# Edits to a minibinder against a RimJ/RimL family N-acetyltransferase

The target is a bacterial RimJ/RimL family protein N-acetyltransferase.

Target sequence: MAYDLLTFSREIDSEVTLRTLRARDATALYALIDGNRAHLREWLPFVDDAQDVTDTQRFILEAAQLADDQKSMAAGIWDGGILAGVIGLMEISVRNRKAEIGYWLAAEHQGRGLVTRACRALITYAFDTVRLHRVEIYCAPENTRSRAIPERLGFVIEGTLREAEWLYDHYVDNVLYAMLAPAWDASS

Starting binder sequence: MFFRFDLDDDIERVMDLFLDLQKNNDPETFKRMVEEFVKFVEENSDDPDFVTKVRRLYEFFLELLE

Structure prediction before any mutation:
Amino acid sequence: MAYDLLTFSREIDSEVTLRTLRARDATALYALIDGNRAHLREWLPFVDDAQDVTDTQRFILEAAQLADDQKSMAAGIWDGGILAGVIGLMEISVRNRKAEIGYWLAAEHQGRGLVTRACRALITYAFDTVRLHRVEIYCAPENTRSRAIPERLGFVIEGTLREAEWLYDHYVDNVLYAMLAPAWDASS
Amino acid sequence: MFFRFDLDDDIERVMDLFLDLQKNNDPETFKRMVEEFVKFVEENSDDPDFVTKVRRLYEFFLELLE
Repeated sequence: MAYDLLTFSREIDSEVTLRTLRARDATALYALIDGNRAHLREWLPFVDDAQDVTDTQRFILEAAQLADDQKSMAAGIWDGGILAGVIGLMEISVRNRKAEIGYWLAAEHQGRGLVTRACRALITYAFDTVRLHRVEIYCAPENTRSRAIPERLGFVIEGTLREAEWLYDHYVDNVLYAMLAPAWDASS
Repeated sequence: MFFRFDLDDDIERVMDLFLDLQKNNDPETFKRMVEEFVKFVEENSDDPDFVTKVRRLYEFFLELLE
């Protein structure tokens, strides 16, 4: 395979870069999560687990190990050199040529199309470089901000997975959005 | 499960060990102890995939010392 998830980097435009998180990014990641806890906690199950820099360090080290194994990758969304959020490929299946995409953004960086642009770049990488056939996005039905991304990008809803995710003290449903490589090629 | 990772149990235990050693030791001592552990694994394990993953984990921790 002519790609390396650990060294993934894309300049989306003159001010926004995606690049795989490395251990040296742990302090910035912690500061971003800590400054956005209430916002992130609404839909993301990991926020309470991030209690100091060593917790984000562990996350990045685990992500790096899985990226080395071609199983996932987590990239920072960098706006002018400032970490604004995270986007990644999860559950990469070489056999089935598919993966999941996940993302989150700090509240102060919303409203500028950052996630949409990041997703577009990552989807194109997944289809053109990783040679996947299918990418999936799972969103809670009530998470309208997250759902707007795959809807804007032309994903197809394939169903609702009832009570599929444990979120702190309750289950939430997940709406499954999917994009296939031929559809992406036709629209680009 | 957004950004939840499912590492192999043995690699997860090594990760926990390295993080604990890092937390409780100065950087030079940490580096020496981890190098000794990696050498032990290389000399004694009959699982080459495990050996490779342990060495790669060590390399990722070295980035923290930069």

All structures and binding changes described here are computational predictions, not experimental observations.

## F to L at position 5, F to Y at position 61

Binder F5, in the N-terminal loop, packs against target F59, A63, L66 and S72, while F61, in helix 3, meets target L61. The predictions mark this mutant as a loser for binding, and the starting design stays. No reliable pose emerges, so neither the smaller loop residue nor the added hydroxyl can be singled out.

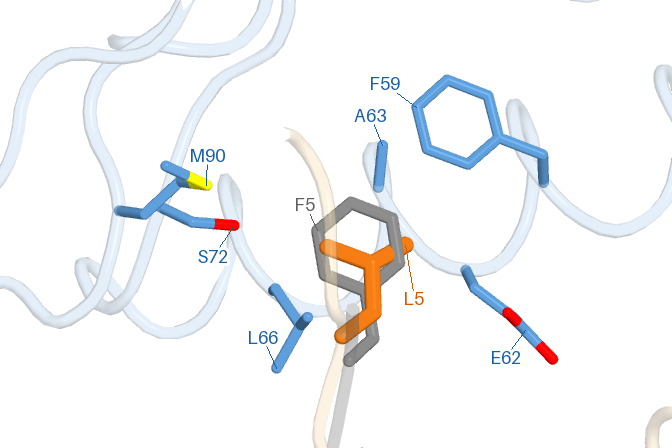
F to L at binder position 5 (old side chain gray, new orange), with target F59, E62, A63, L66, S72 and M90 in blue. Dashes in these pictures mark polar contacts in a single prediction; some don't hold up in repeat predictions, and the text doesn't count them.

## F to M at position 61

This edit alone replaces the binder ring that touches target L61. Its predicted effect is a tighter hold, and it is carried forward. M61 keeps the contact, binder L19 and L57 join it on target L61, and binder E63 packs against target R22. Flexible methionine probably lets its neighbors close around the target leucine.

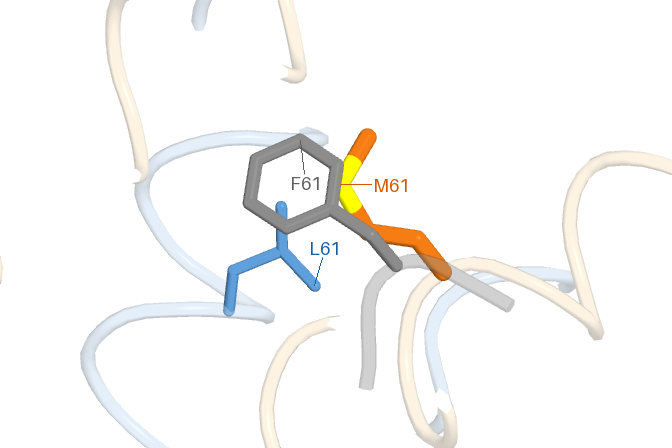
F to M at position 61, beside target L61.

## F to Y at position 3, P to E at position 48

Binder F3, in the loop, now lies against target M90 and E91; P48, in helix 3, has no stable target contact. With both edits, predicted binding is about unchanged from the best design so far, and neither is kept. Y3 moves to target F59 and E48 remains unengaged, suggesting that the loop can settle in several ways.

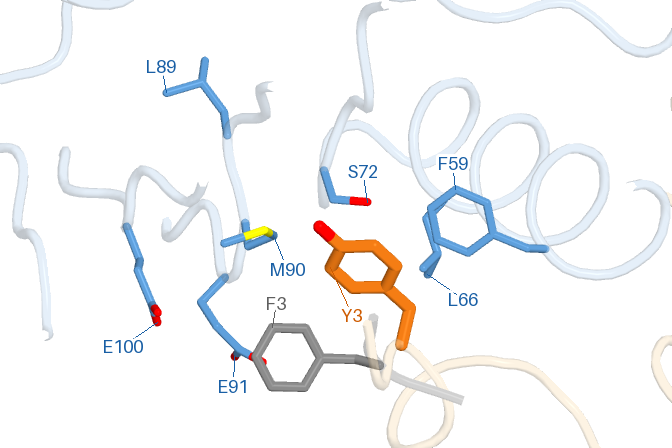
F to Y at position 3, with target residues including F59, M90 and E91.

## M to K at position 1, F to L at position 2, L to F at position 7

In the binder's loop, M1 grazes target M90 and G102, F2 contacts target F46 and F59, and L7 contacts target E62. The computed result is parity with the best design so far, which stays. L2 shifts to target V86, M90 and G102, F7 adds target Q65 and L66, and binder F3 takes over target F46. K1 remains marginal, and binder E66 loses its salt bridge to target R24. The loop appears to trade one set of contacts for a comparable one.

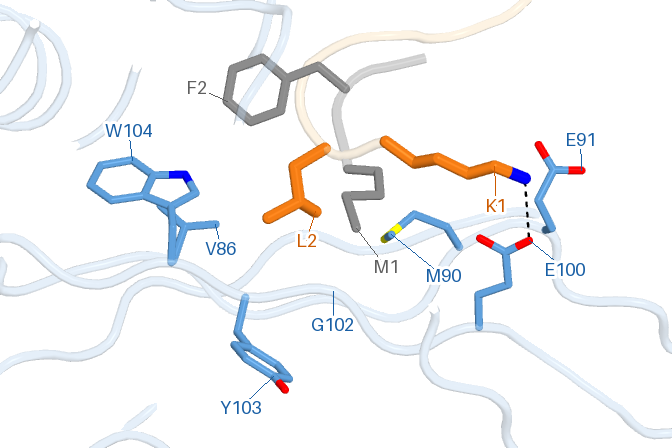
F to L at position 2 and M to K at position 1, near target V86, M90, E100 and G102.

## F to Y at position 3, L to F at position 57

Binder F3 touches target M90 and E91, and L57, in helix 3, touches target L61. The pair is a predicted loser for binding and is dropped. The complex cannot be modelled with confidence. Since Y3 is tolerated earlier, the likelier cause is F57, whose ring may crowd the cluster around target L61.

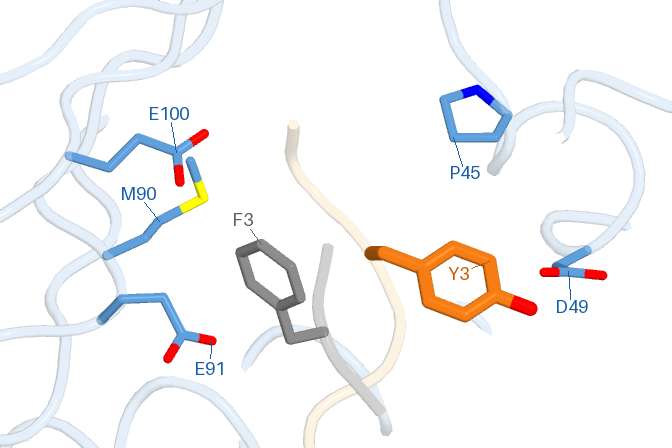
F to Y at position 3, near target P45, M90 and E91.

## F to L at position 2, R to N at position 56, L to G at position 57

Binder F2 rests on target F46 and F59, R56 forms a salt bridge with target D68, and L57 meets target L61. The modelled hold is far looser, and the mutant is discarded. Its placement is uncertain, but the earlier tolerance of L2 points to helix 3: asparagine removes a charge, and glycine removes a packing side chain and tends to destabilize helices.

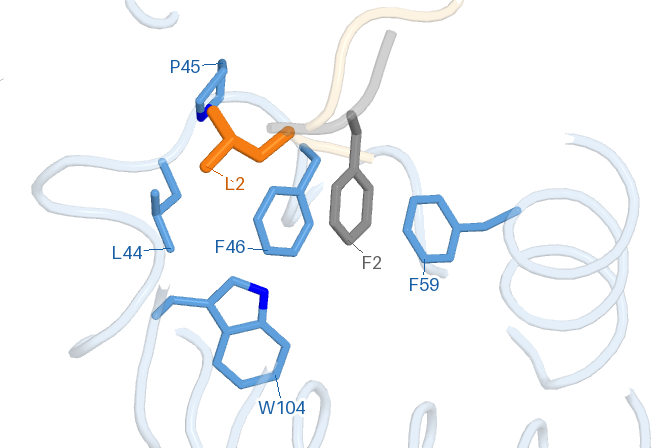
F to L at position 2, near target L44, F46 and F59.

## L to I at position 19, E to D at position 66

Binder L19, in helix 1, packs against target R58 and L61, and the terminal E66 pairs with target R24. Carrying these edits, the binder is essentially unchanged in predicted binding, so neither is retained. I19 keeps both contacts and adds target T54, while the shorter D66 loses the salt bridge. Either that bridge matters little or the changes offset each other.

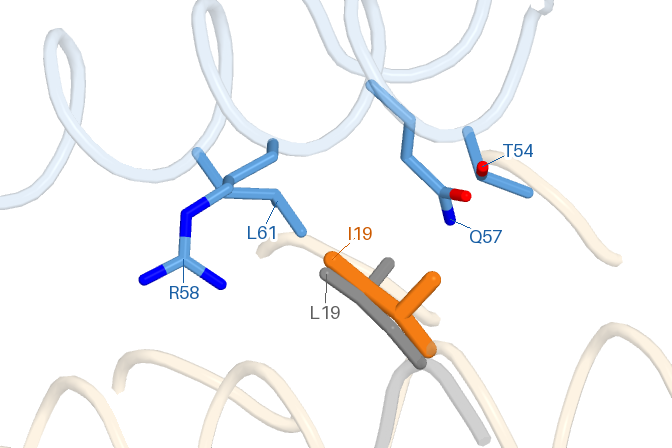
L to I at position 19, with target T54, Q57, R58 and L61.

## M to I at position 15, D to S at position 16, Q to F at position 22

In binder helix 1, M15 contacts target L61 and E62, D16 forms a salt bridge with target R58, and Q22 brushes target Q57. The prediction is a large gain in binding, and this becomes the best design so far. I15 keeps its partners, S16 hydrogen-bonds to target R58, and F22 still only brushes target Q57. Binder F3 gains target A74, and I11 gains target Q65. The helix may seat better, but these modest changes do not explain so large a gain or identify its source.

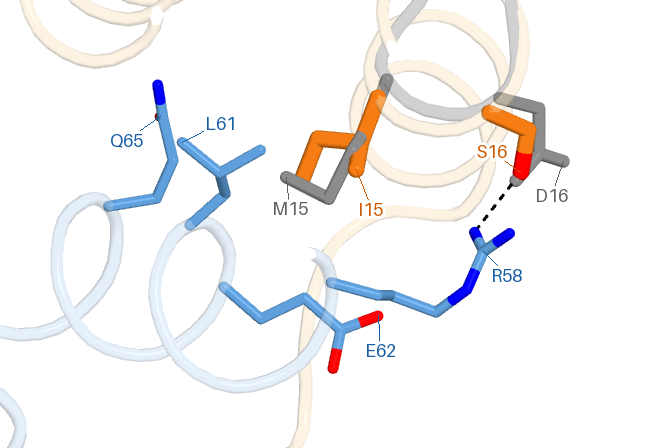
M to I at position 15 and D to S at position 16, with target R58, L61, E62 and Q65.

## F to W at position 22, K to L at position 53, E to R at position 66

Binder F22 skims target Q57, and E66 pairs with target R24. K53, in helix 3, makes a salt bridge to target D69 and a backbone hydrogen bond with target Q65. This combination is predicted to be a heavy loser for binding and is dropped. No dependable pose is found. Leucine cannot pair with an acid, R66 could repel target R24, and tryptophan adds bulk; any of these may contribute.

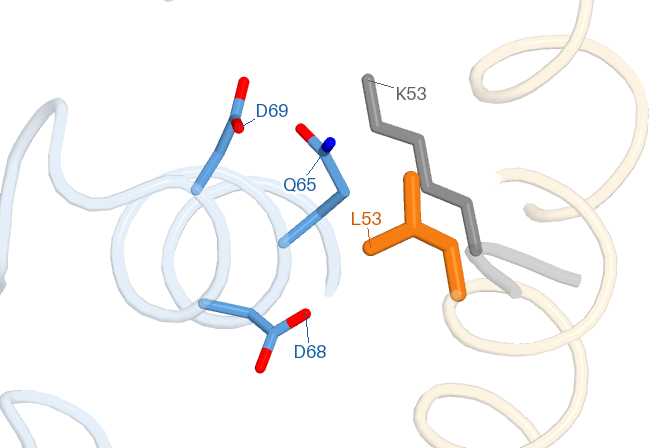
K to L at position 53, with target Q65, D68 and D69.

## F to E at position 2, T to Y at position 52

Binder F2 now packs against target F46, V86 and G102, whereas T52, in helix 3, makes no lasting target contact. The predicted hold is tighter, and both edits are carried forward. Y52 hydrogen-bonds to target D68, and E2 touches target P45 while lying near the like-charged target E165. Binder M1 gains target G102, E12 gains target E62, and F3 loses target A74. Tyrosine's longer reach is a plausible benefit, though it is not tested alone.

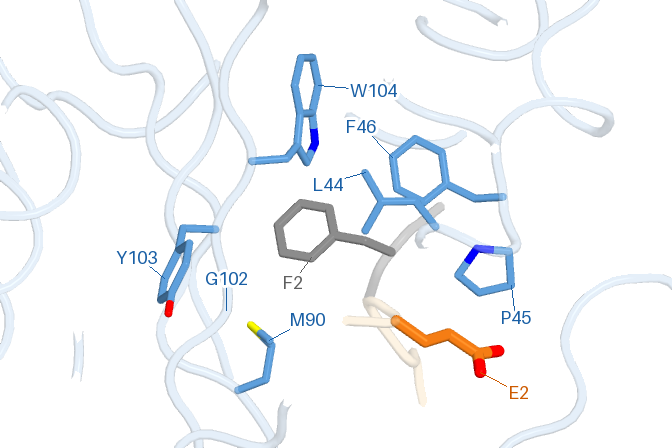
F to E at position 2, with target residues including P45, F46 and G102.

## F to Y at position 5, I to L at position 11

Binder F5 contacts target F59, E62, A63 and L66, and I11, in helix 1, contacts target Q65. Computed binding is about level with the best design so far, which is retained. Y5 shifts to target L66 and K71, L11 keeps target Q65, and binder E2 and E12 lose their packing. The loop again seems adaptable.

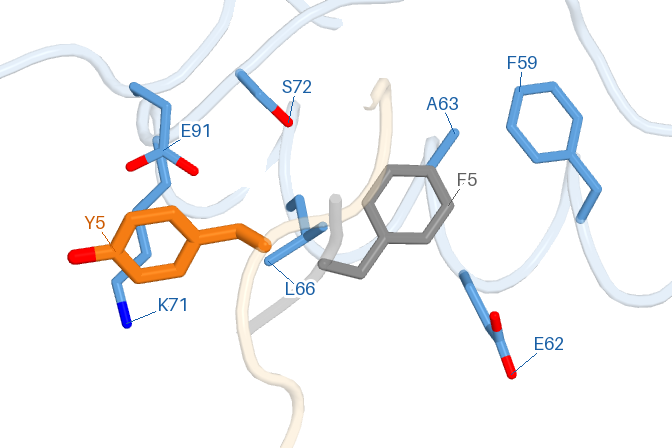
F to Y at position 5, with target residues including F59, L66 and K71.

## R to A at position 4, S to A at position 16, L to Q at position 64

Binder R4, in the loop, grazes target E91, and S16 hydrogen-bonds to target R58. L64, in helix 3, packs against target A23 and Q57. The result is a large predicted loss in binding, and the edits are dropped. Neither alanine holds a contact, and binder F3 leaves target G88. Q64 keeps target A23 and hydrogen-bonds to its backbone, but loses target Q57. The new bond apparently cannot offset the lost serine bond and nonpolar packing.

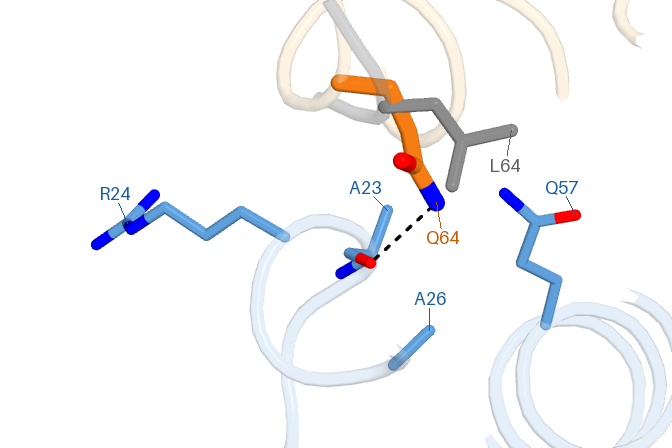
L to Q at position 64, with target A23, R24, A26 and Q57.

## E to D at position 12, F to L at position 60

Binder E12, in helix 1, lies against the like-charged target E62. F60, in helix 3, spans target L6, A64, Q65 and D68. The predictions make this pair a substantial loser for binding, and it is not kept. D12 gains a salt bridge to target R58, but L60 reaches only target A64, and binder K53 loses its bond with target Q65. Leucine is probably too small to cover the ring's site.

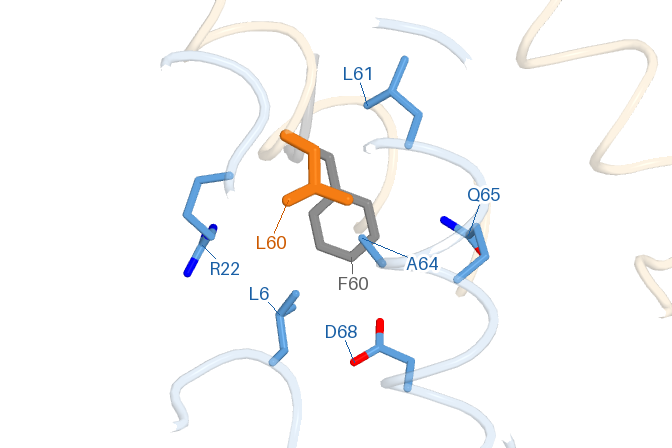
F to L at position 60, with target residues including L6, A64, Q65 and D68.

## F to Y at position 5, I to L at position 11, E to Q at position 35

Binder F5 packs against target F59, E62, A63 and L66, I11 meets target Q65, and E35, in helix 2, has no steady target partner. The modelled hold is neither tighter nor looser, so nothing is carried forward. L11 keeps its contact and Q35 makes none. Y5 has no stable contact this time, suggesting that packing at this position is not essential.

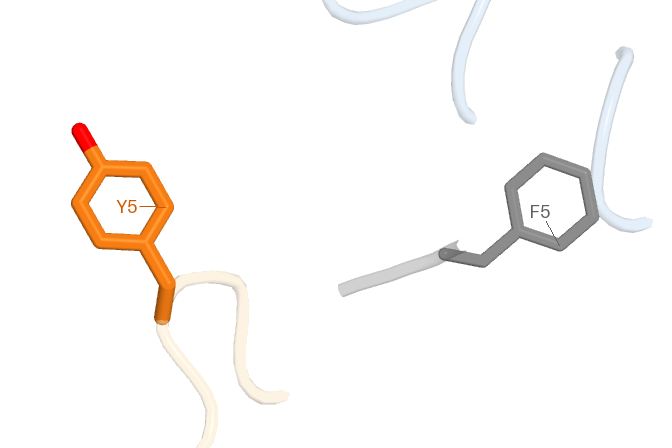
F to Y at position 5, with the old binder overlaid on the new pose and no target residue close enough to draw.

## E to N at position 2, E to Q at position 12, L to I at position 19

Binder E2 touches target P45 near target E165, E12 lies against target E62, and L19 contacts target T54, Q57, R58 and L61. With these edits, predicted binding is impaired, and the best design so far stands. N2 keeps target P45, Q12 only grazes target E62, and I19 loses target R58. Lost packing may outweigh any relief of charge repulsion, although the earlier tolerance of I19 leaves the cause uncertain.

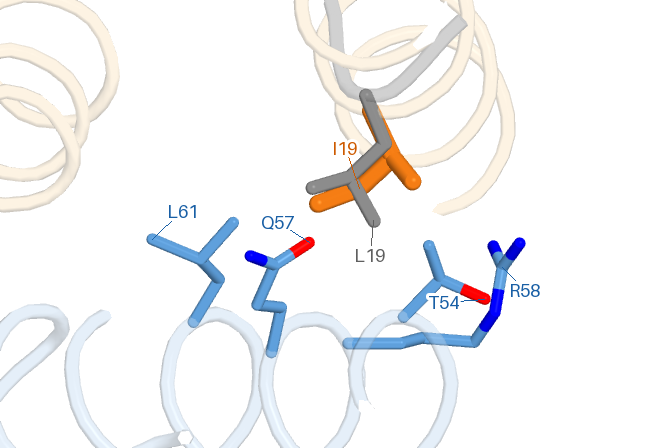
L to I at position 19, beside target T54, Q57, R58 and L61.

## I to L at position 11, I to W at position 15

Binder I11 touches target Q65, and I15 packs against target L61 and E62. The computed outcome is a large loss in binding, and the mutant is discarded. It has no trustworthy pose. L11 is tolerated twice before, so tryptophan is probably too bulky for this contact between helices.

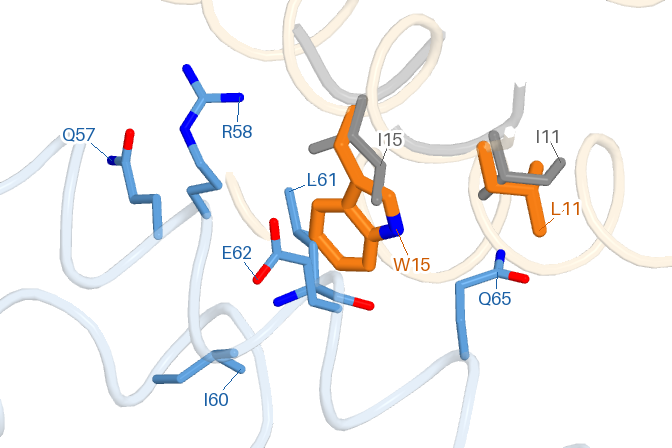
I to W at position 15 and I to L at position 11, overlaid on the earlier design's pose near target L61, E62 and Q65.

## The best design and what the target favors

The best design carries six edits: F to E at position 2, M to I at 15, D to S at 16, Q to F at 22, T to Y at 52 and F to M at 61. It is predicted to bind far better than the starting design, with a confidently modelled interface.

Final binder sequence: MEFRFDLDDDIERVISLFLDLFKNNDPETFKRMVEEFVKFVEENSDDPDFVYKVRRLYEFMLELLE

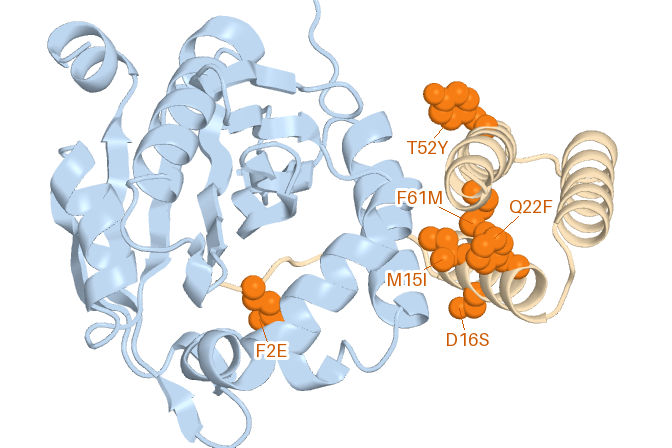
The final complex, with the target pale blue, the binder pale orange and side chains that differ from the start as orange spheres.

The predictions favor medium-sized nonpolar side chains around target L61, supplied by binder I15, L19, L57 and M61. They also favor a broad ring at binder position 60, across target L6, A64, Q65 and D68, and leucine at 64, against target A23 and Q57. Around this core, binder Y52, K53 and R56 offer a hydrogen-bond donor and positive charges to target D68 and D69, S16 bonds to target R58, and E63 pairs with target R22 and R24. The binder's N-terminal loop places F3 against target F59, V86 and M90, but accepts several substitutions.

The predictions argue against large rings at binder positions 15 and 57, glycine at 57, a smaller residue at 60, a polar one at 64, and removing the charges at 53 and 56. These cautions are inferences from combined edits; only methionine at position 61 is tested alone.